# Fitting a minibinder to an archaeal lipoate–protein ligase

How can a small helical protein cover a surface where hydrophobic side chains, exposed backbone and charges of both signs lie side by side? This site on an archaeal lipoate–protein ligase combines all of them, and any polar group that a binder shields from water needs a new partner.

Target sequence: MGPRIRRAERKVPGGKLVQMTVDHDGAIRLTGDFFLHPEDELADLESFLSSLPRAGRDETVTLVREYVQSSGVTMIGLRPEDLADLLAEVRP

Starting minibinder, 90 residues: QRERYRELSLQLLTLIEPLYAAEEEEDEEERERRIEELGEEGYLSLKRRARAALRFLREQREEVRRRGGKISEEEEYQRLKRAIEILQNQ

Predicted complex (target, then binder):
Amino acid sequence: MGPRIRRAERKVPGGKLVQMTVDHDGAIRLTGDFFLHPEDELADLESFLSSLPRAGRDETVTLVREYVQSSGVTMIGLRPEDLADLLAEVRP
Amino acid sequence: QRERYRELSLQLLTLIEPLYAAEEEEDEEERERRIEELGEEGYLSLKRRARAALRFLREQREEVRRRGGKISEEEEYQRLKRAIEILQNQ
């Protein structure tokens, strides 16, 4: 509701919009035309993103990629690079 | 119980993955090969159905968030079942 929520959007490969929001507590939410397998892992991914320290783009991409590899999550329509860019926008 | 909707999640992945593997392929020659494996009509049909299914999933996530609640395991199962039906629609 007010200026306490920040929002960013990106067009990912394939022309779909993905939106990231961060609230005043730092909680990250993702929405968009993407798929996660297993689907119930979305909340864990959002929690991971919320816990990431501020870092450069390349470091953030590496951290996200490592999370995806270690957790076994598959993302369709959303890449670690996209998440890093969204993070930089919502937490400049 | 959790295993059932995770099986549907895997089924959905299996149906949609060939499209996104092709579209996310950075090597142009390999991307063309992946699209050829699907066939032009098959690729376009899958693309249309995948977009509809993913939009449905997005709309459902937004609806759950608007009501302020959490999705139950049964709701997740029904949501994934519907997305698969959209992907398989003739």

Mutations always refer to the binder, and residues of the ligase are marked as the target's. Each candidate is made from, and compared with, the best design so far, called the baseline. The structures and the direction of every change in binding come from computation, with no measurement to confirm them.

## 1. p.Arg51Ile

Binder Arg51, in helix 3, hydrogen-bonds to the backbone of target Gly14 but lies against target Lys16, another positive charge. What does p.Arg51Ile do?

The candidate ranks worse, so the starting design remains the baseline. Ile51 makes no lasting contact with the target. Relieving the charge repulsion apparently does not repay the loss of the hydrogen bond and packing.

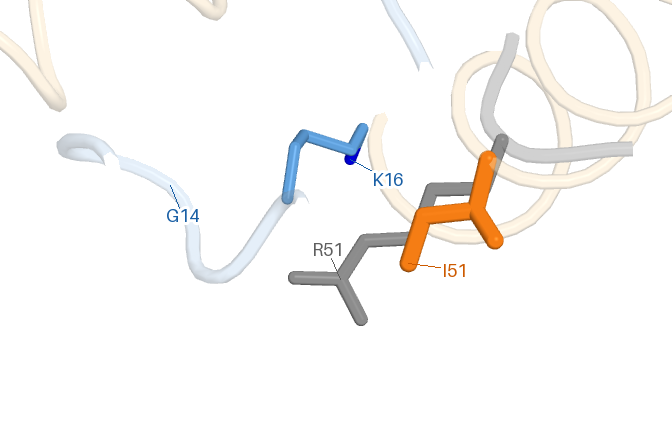
The p.Arg51Ile site, with the old side chain in gray, the new one in orange, and target Gly14 and Lys16 in blue. Here and below, any dashes link polar atoms that lie close in one sampled model; the text counts only contacts that most of the models share.

## 2. p.Arg51Asp and p.Arg58Ala

Binder Arg51 sits by target Gly14 and Lys16, while Arg58, further along helix 3, touches target Gly32 and forms a salt bridge with target Asp33. How do p.Arg51Asp and p.Arg58Ala fare together?

They give a better predicted binder, and both enter the baseline. Asp51 forms a salt bridge with target Lys16, and Ala58 rests on target Asp33. Binder Lys47 now supplies the hydrogen bond to the target's Gly14 backbone. Turning repulsion into attraction is a plausible benefit, although this candidate cannot separate the mutations.

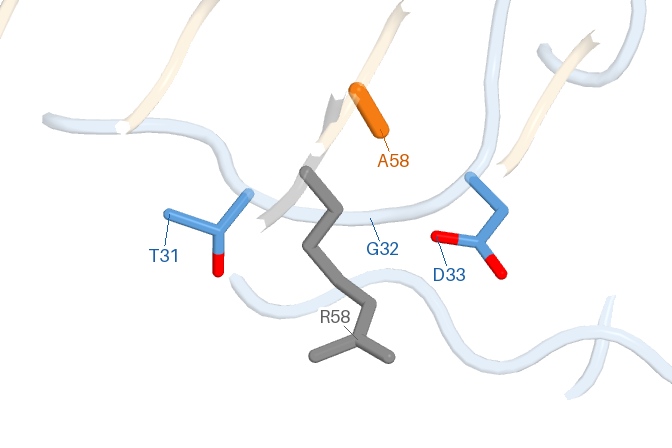
The p.Arg58Ala site beside target Thr31, Gly32 and Asp33.

## 3. p.Arg61His

In helix 3, binder Arg61 hydrogen-bonds to the backbone of target Gly32 and Phe34 and lies against target Phe34, Glu39 and Leu42. What follows from p.Arg61His?

This candidate ranks far worse and is dropped. It cannot be placed on the target with confidence. Histidine is shorter and usually neutral, so it probably cannot reproduce arginine's reach and hydrogen bonding.

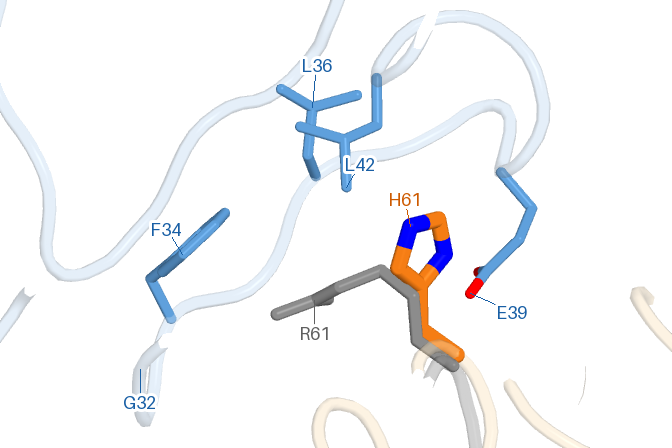
The p.Arg61His site with target Gly32, Phe34, Leu36, Glu39 and Leu42.

## 4. p.Arg65Glu

Binder Arg65, late in helix 3, pairs with target Glu46, hydrogen-bonds to the backbone of target Leu30, and touches target Leu42 and the like-charged Arg29. What happens when p.Arg65Glu reverses its charge?

The result is a poorer predicted binder, and Arg65 stays. Glu65 finds no steady partner, not even target Arg29. The lost salt bridge and backbone bond seem to outweigh any repulsion removed.

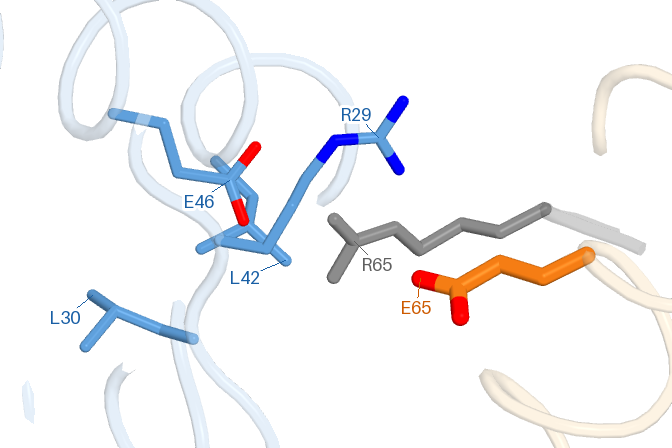
The p.Arg65Glu site with target Arg29, Leu30, Leu42 and Glu46.

## 5. p.Glu62Ser and p.Leu80Asp

Binder Glu62, in helix 3, forms a salt bridge with target Arg29, and binder Leu80, in helix 4, leans on target Phe35 and His37. What is the effect of p.Glu62Ser with p.Leu80Asp?

The pair ranks far worse, and neither is kept. Ser62 loses touch with the target, while Asp80 still meets target Phe35. A carboxylate against a hydrophobic ring is probably costly, but the missing salt bridge may also contribute.

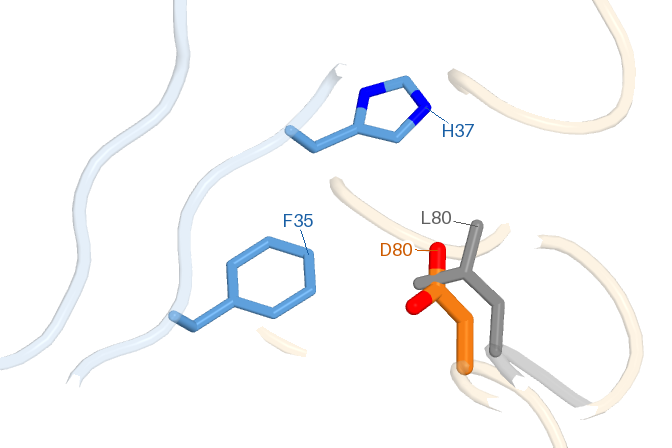
The p.Leu80Asp site beside target Phe35 and His37.

## 6. p.Leu57Gln

Binder Leu57, in helix 3, also rests against target Phe35. How does p.Leu57Gln compare with the baseline?

It ranks worse, so leucine remains. Gln57 still touches the ring, but binder Arg61 loses its hydrogen bond to the backbone of target Gly32. A polar amide is likely a less suitable cover for phenylalanine than leucine's hydrocarbon.

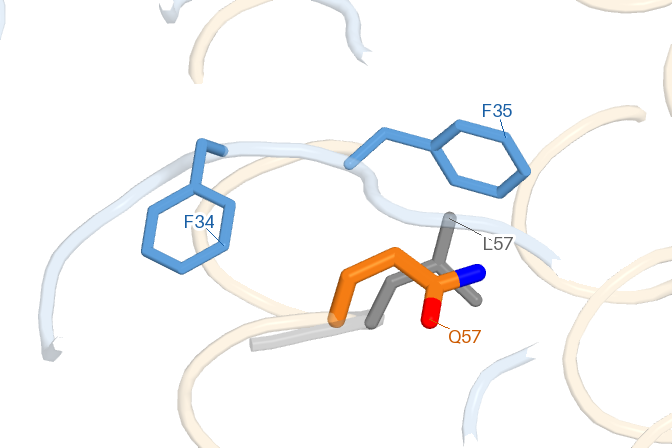
The p.Leu57Gln site with target Phe34 and Phe35.

## 7. p.Ser9Tyr

Binder Ser9, a small residue in helix 1, touches target His37. What comes of enlarging it through p.Ser9Tyr?

The ranking is essentially unchanged, and the baseline keeps serine. Tyr9 reaches target Phe35, His37 and Thr74, hydrogen-bonding to the last. However, binder Glu23 and Ala58 lose contact with target Gly14 and Asp33, respectively. The gains and losses may cancel.

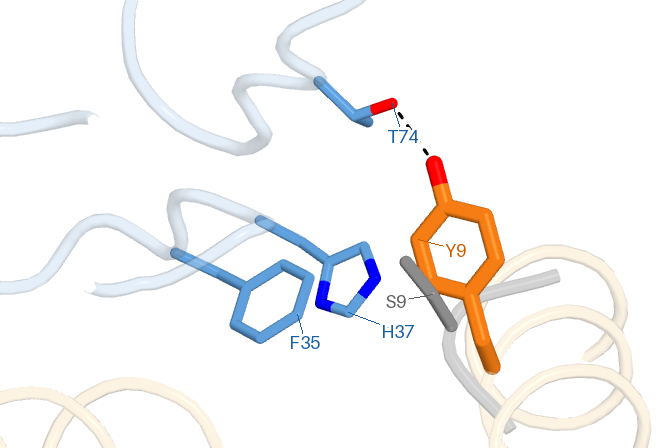
The p.Ser9Tyr site with target Phe35, His37 and Thr74.

## 8. p.Tyr5His

One turn earlier in helix 1, binder Tyr5 lies against target His37. What does exchanging rings through p.Tyr5His do?

The candidate ranks better and becomes the baseline. His5 hydrogen-bonds to target His37, and binder Arg61 gains a salt bridge with target Glu39. That bridge also appears in poorer candidates, so the new hydrogen bond from the compact ring is the likelier explanation.

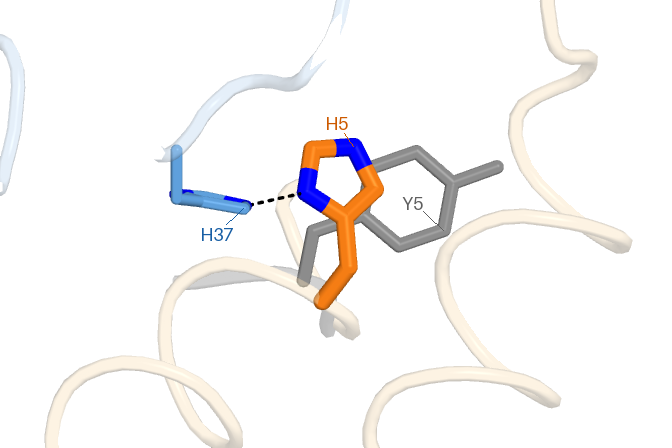
The p.Tyr5His site beside target His37.

## 9. p.Glu23Leu and p.Leu54Asn

Binder Glu23, in helix 1, touches target Gly14, and binder Leu54, in helix 3, sits on target Phe35. Where does a candidate with p.Glu23Leu and p.Leu54Asn rank?

It is a poorer predicted binder and is set aside. Leu23 keeps the glycine contact. Asn54 touches target Asp33, Phe34 and Phe35 and hydrogen-bonds to the target's Phe34 backbone, but binder Arg55 loses its salt bridge with target Asp33. Reduced hydrophobic cover may outweigh the new bond, though neither mutation is isolated.

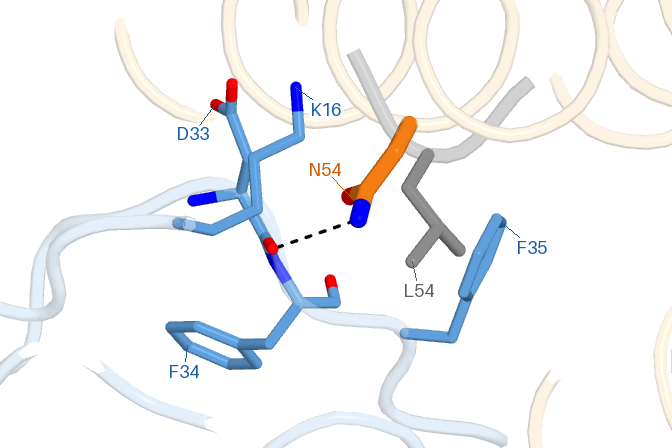
The p.Leu54Asn site with target Lys16, Asp33, Phe34 and Phe35.

## 10. p.Ala58His

Binder Ala58 faces a target loop, where it touches only Asp33. What changes with p.Ala58His?

A better predicted binder results, and His58 joins the baseline. Its ring lies along target Thr31, Gly32 and Asp33 and hydrogen-bonds to the aspartate. Histidine probably fills space that alanine leaves open while giving the carboxylate a polar partner.

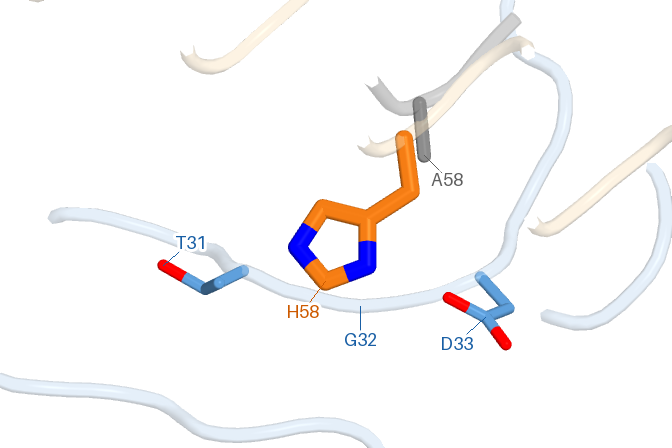
The p.Ala58His site with target Thr31, Gly32 and Asp33.

## 11. p.Leu54Ile and p.His58Arg

Binder Leu54 now touches target Lys16, Asp33 and Phe35, while binder His58 spans target Thr31 to Asp33. How do p.Leu54Ile and p.His58Arg perform together?

The combination ranks worse, leaving the baseline as it is. Ile54 exchanges contact with target Lys16 for target Phe34. Arg58 forms a salt bridge with target Asp33 but leaves target Thr31. Either change in fit could be responsible.

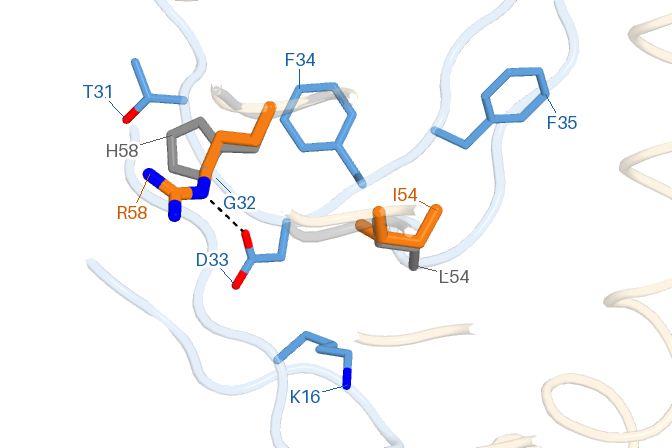
The p.Leu54Ile and p.His58Arg sites with target Lys16 and Thr31 through Phe35.

## 12. p.Leu54Ile

What does p.Leu54Ile do alone, at the position touching target Lys16, Asp33 and Phe35?

This candidate also ranks worse, and Leu54 is retained. Ile54 again meets target Asp33, Phe34 and Phe35 and misses target Lys16. Both isomers are hydrophobic, so shape is the likely cause: isoleucine branches nearer the backbone, which alters packing and suits a helix less well.

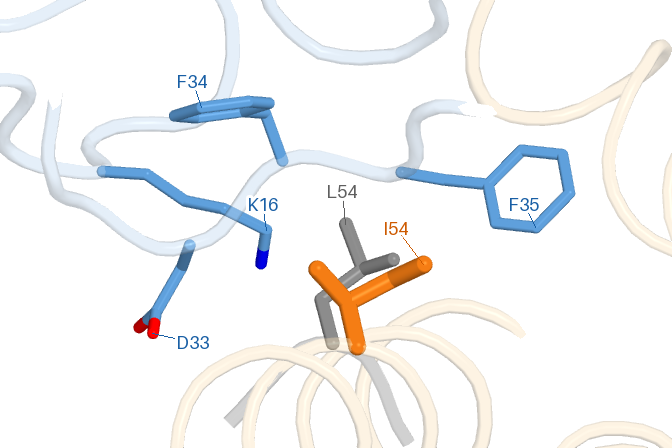
The p.Leu54Ile site with target Lys16, Asp33, Phe34 and Phe35.

## 13. p.Leu80Met

Binder Leu80 contacts target Phe35 from helix 4. How does the longer, flexible side chain of p.Leu80Met fare?

It makes a poorer predicted binder and is not adopted. Met80 reaches target Phe35 and His37, and binder Glu76 gains a hydrogen bond to that histidine. Binder His5 and Ser9 lose theirs, and binder Leu13 leaves target Thr74. The extra reach may disturb how helix 1 meets the target.

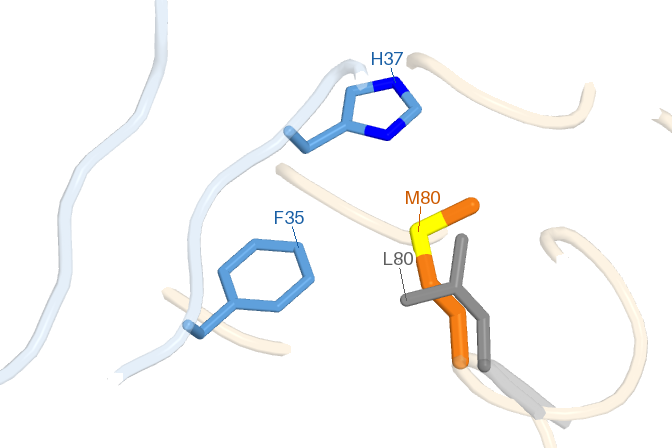
The p.Leu80Met site beside target Phe35 and His37.

## 14. p.Asp51Ile

Binder Asp51 forms a salt bridge with target Lys16. What is the consequence of p.Asp51Ile?

The candidate ranks far worse, so aspartate stays. Ile51 touches the lysine without balancing its charge, and binder Lys47 loses its hydrogen bond to the backbone of target Gly14. This single mutation supports the inference that charge pairing matters at position 51.

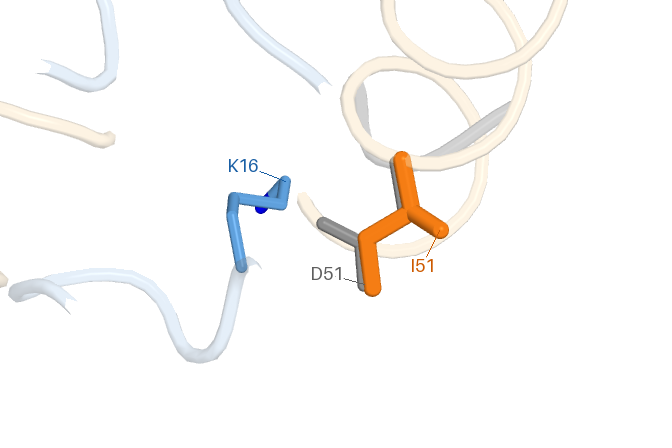
The p.Asp51Ile site beside target Lys16.

## 15. p.Arg61Gly

Binder Arg61 now hydrogen-bonds to the backbone of target Phe34, pairs with target Glu39 and touches target Leu42. What happens with p.Arg61Gly?

The outcome is a far poorer predicted binder, and the baseline stands. As with histidine here, no reliable bound arrangement emerges. Glycine removes the side chain and may loosen the helix, but the two substitutions together suggest that arginine itself anchors the interface.

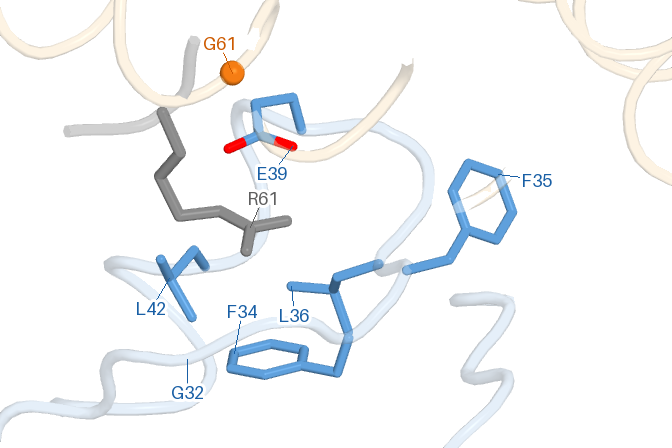
The p.Arg61Gly site with target Gly32, Phe34, Phe35, Leu36, Glu39 and Leu42.

## 16. p.Asp51Ile and p.His58Arg

Binder Asp51 pairs with target Lys16, and binder His58 hydrogen-bonds to target Asp33. What results from combining p.Asp51Ile with p.His58Arg?

Together they rank far worse and are discarded. Ile51 only grazes the lysine, while Arg58 forms a salt bridge with target Asp33. Hydrogen bonds from binder His5, Ser9 and Lys47 disappear. Since p.Asp51Ile alone causes a large drop, it probably explains much of this one.

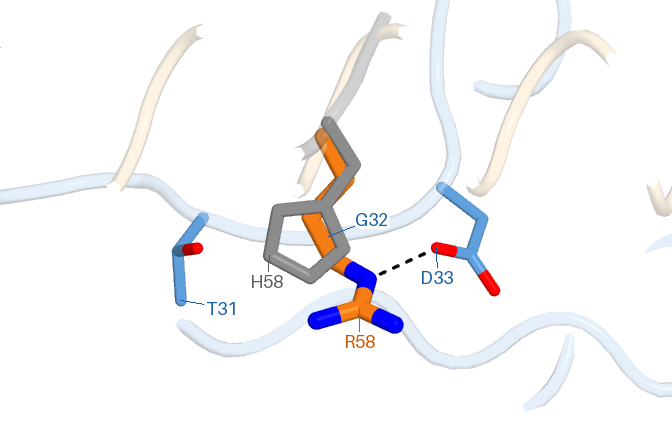
The p.His58Arg site with target Thr31, Gly32 and Asp33.

## 17. p.Thr14Gln and p.His58Arg

Binder Thr14, in helix 1, has no persistent target contact, whereas binder His58 lies along target Thr31, Gly32 and Asp33. How does p.Thr14Gln with p.His58Arg compare?

The candidate ranks worse, and neither mutation is carried forward. Gln14 likewise stays clear of the target. Arg58 again pairs with target Asp33 and gives up target Thr31. This suggests that histidine fits the loop better, although an effect of Gln14 on the binder itself cannot be excluded.

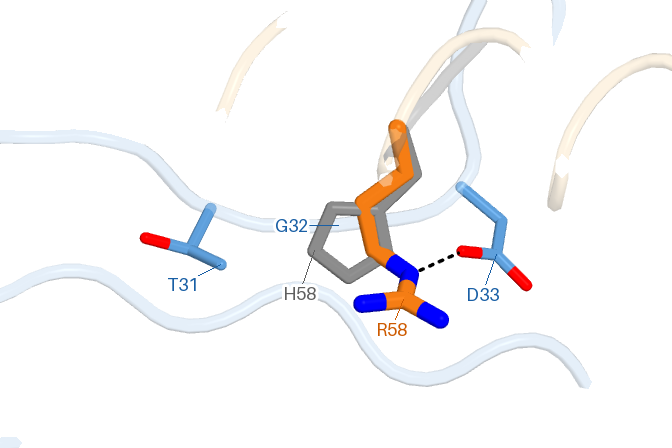
The p.His58Arg site beside target Thr31, Gly32 and Asp33.

## What this target wants from a binder

The best design is candidate 10, which differs from the start by p.Tyr5His, p.Arg51Asp and p.Arg58His. It ranks far better than the starting design, and its interface is predicted with confidence.

Final sequence: QRERHRELSLQLLTLIEPLYAAEEEEDEEERERRIEELGEEGYLSLKRRADAALRFLHEQREEVRRRGGKISEEEEYQRLKRAIEILQNQ

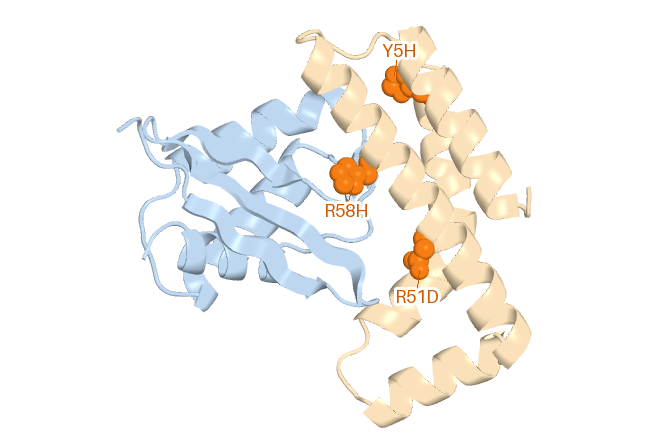
The whole final complex, with the target in pale blue, the binder in pale orange and the side chains that differ from the start as orange spheres.

The predictions favor a binder whose helix 3 matches the target's polar groups along its length. That means an acid at position 51 for target Lys16 and a histidine at 58 for the target's Thr31 to Asp33 stretch. Arginines at 61 and 65 reach exposed backbone and pair with target Glu39 and Glu46. Single replacements of Asp51 and Arg61 carry the largest predicted penalties.

Around target Phe35, the predictions favor leucine at binder positions 54, 57 and 80. In helix 1, histidine at position 5 offers target His37 a hydrogen bond, while position 9 accepts serine or tyrosine. Binder Leu13, Ile16 and Tyr20 cover target Ile76 in the model, though no candidate tests them.

The changes to avoid, on these predictions, are a hydrophobic residue at 51, a shorter side chain at 61, an acid at 65 and polar replacements for the leucines around target Phe35. Even conservative hydrophobic swaps rank worse there, and an added contact is no assurance of a gain when it displaces others.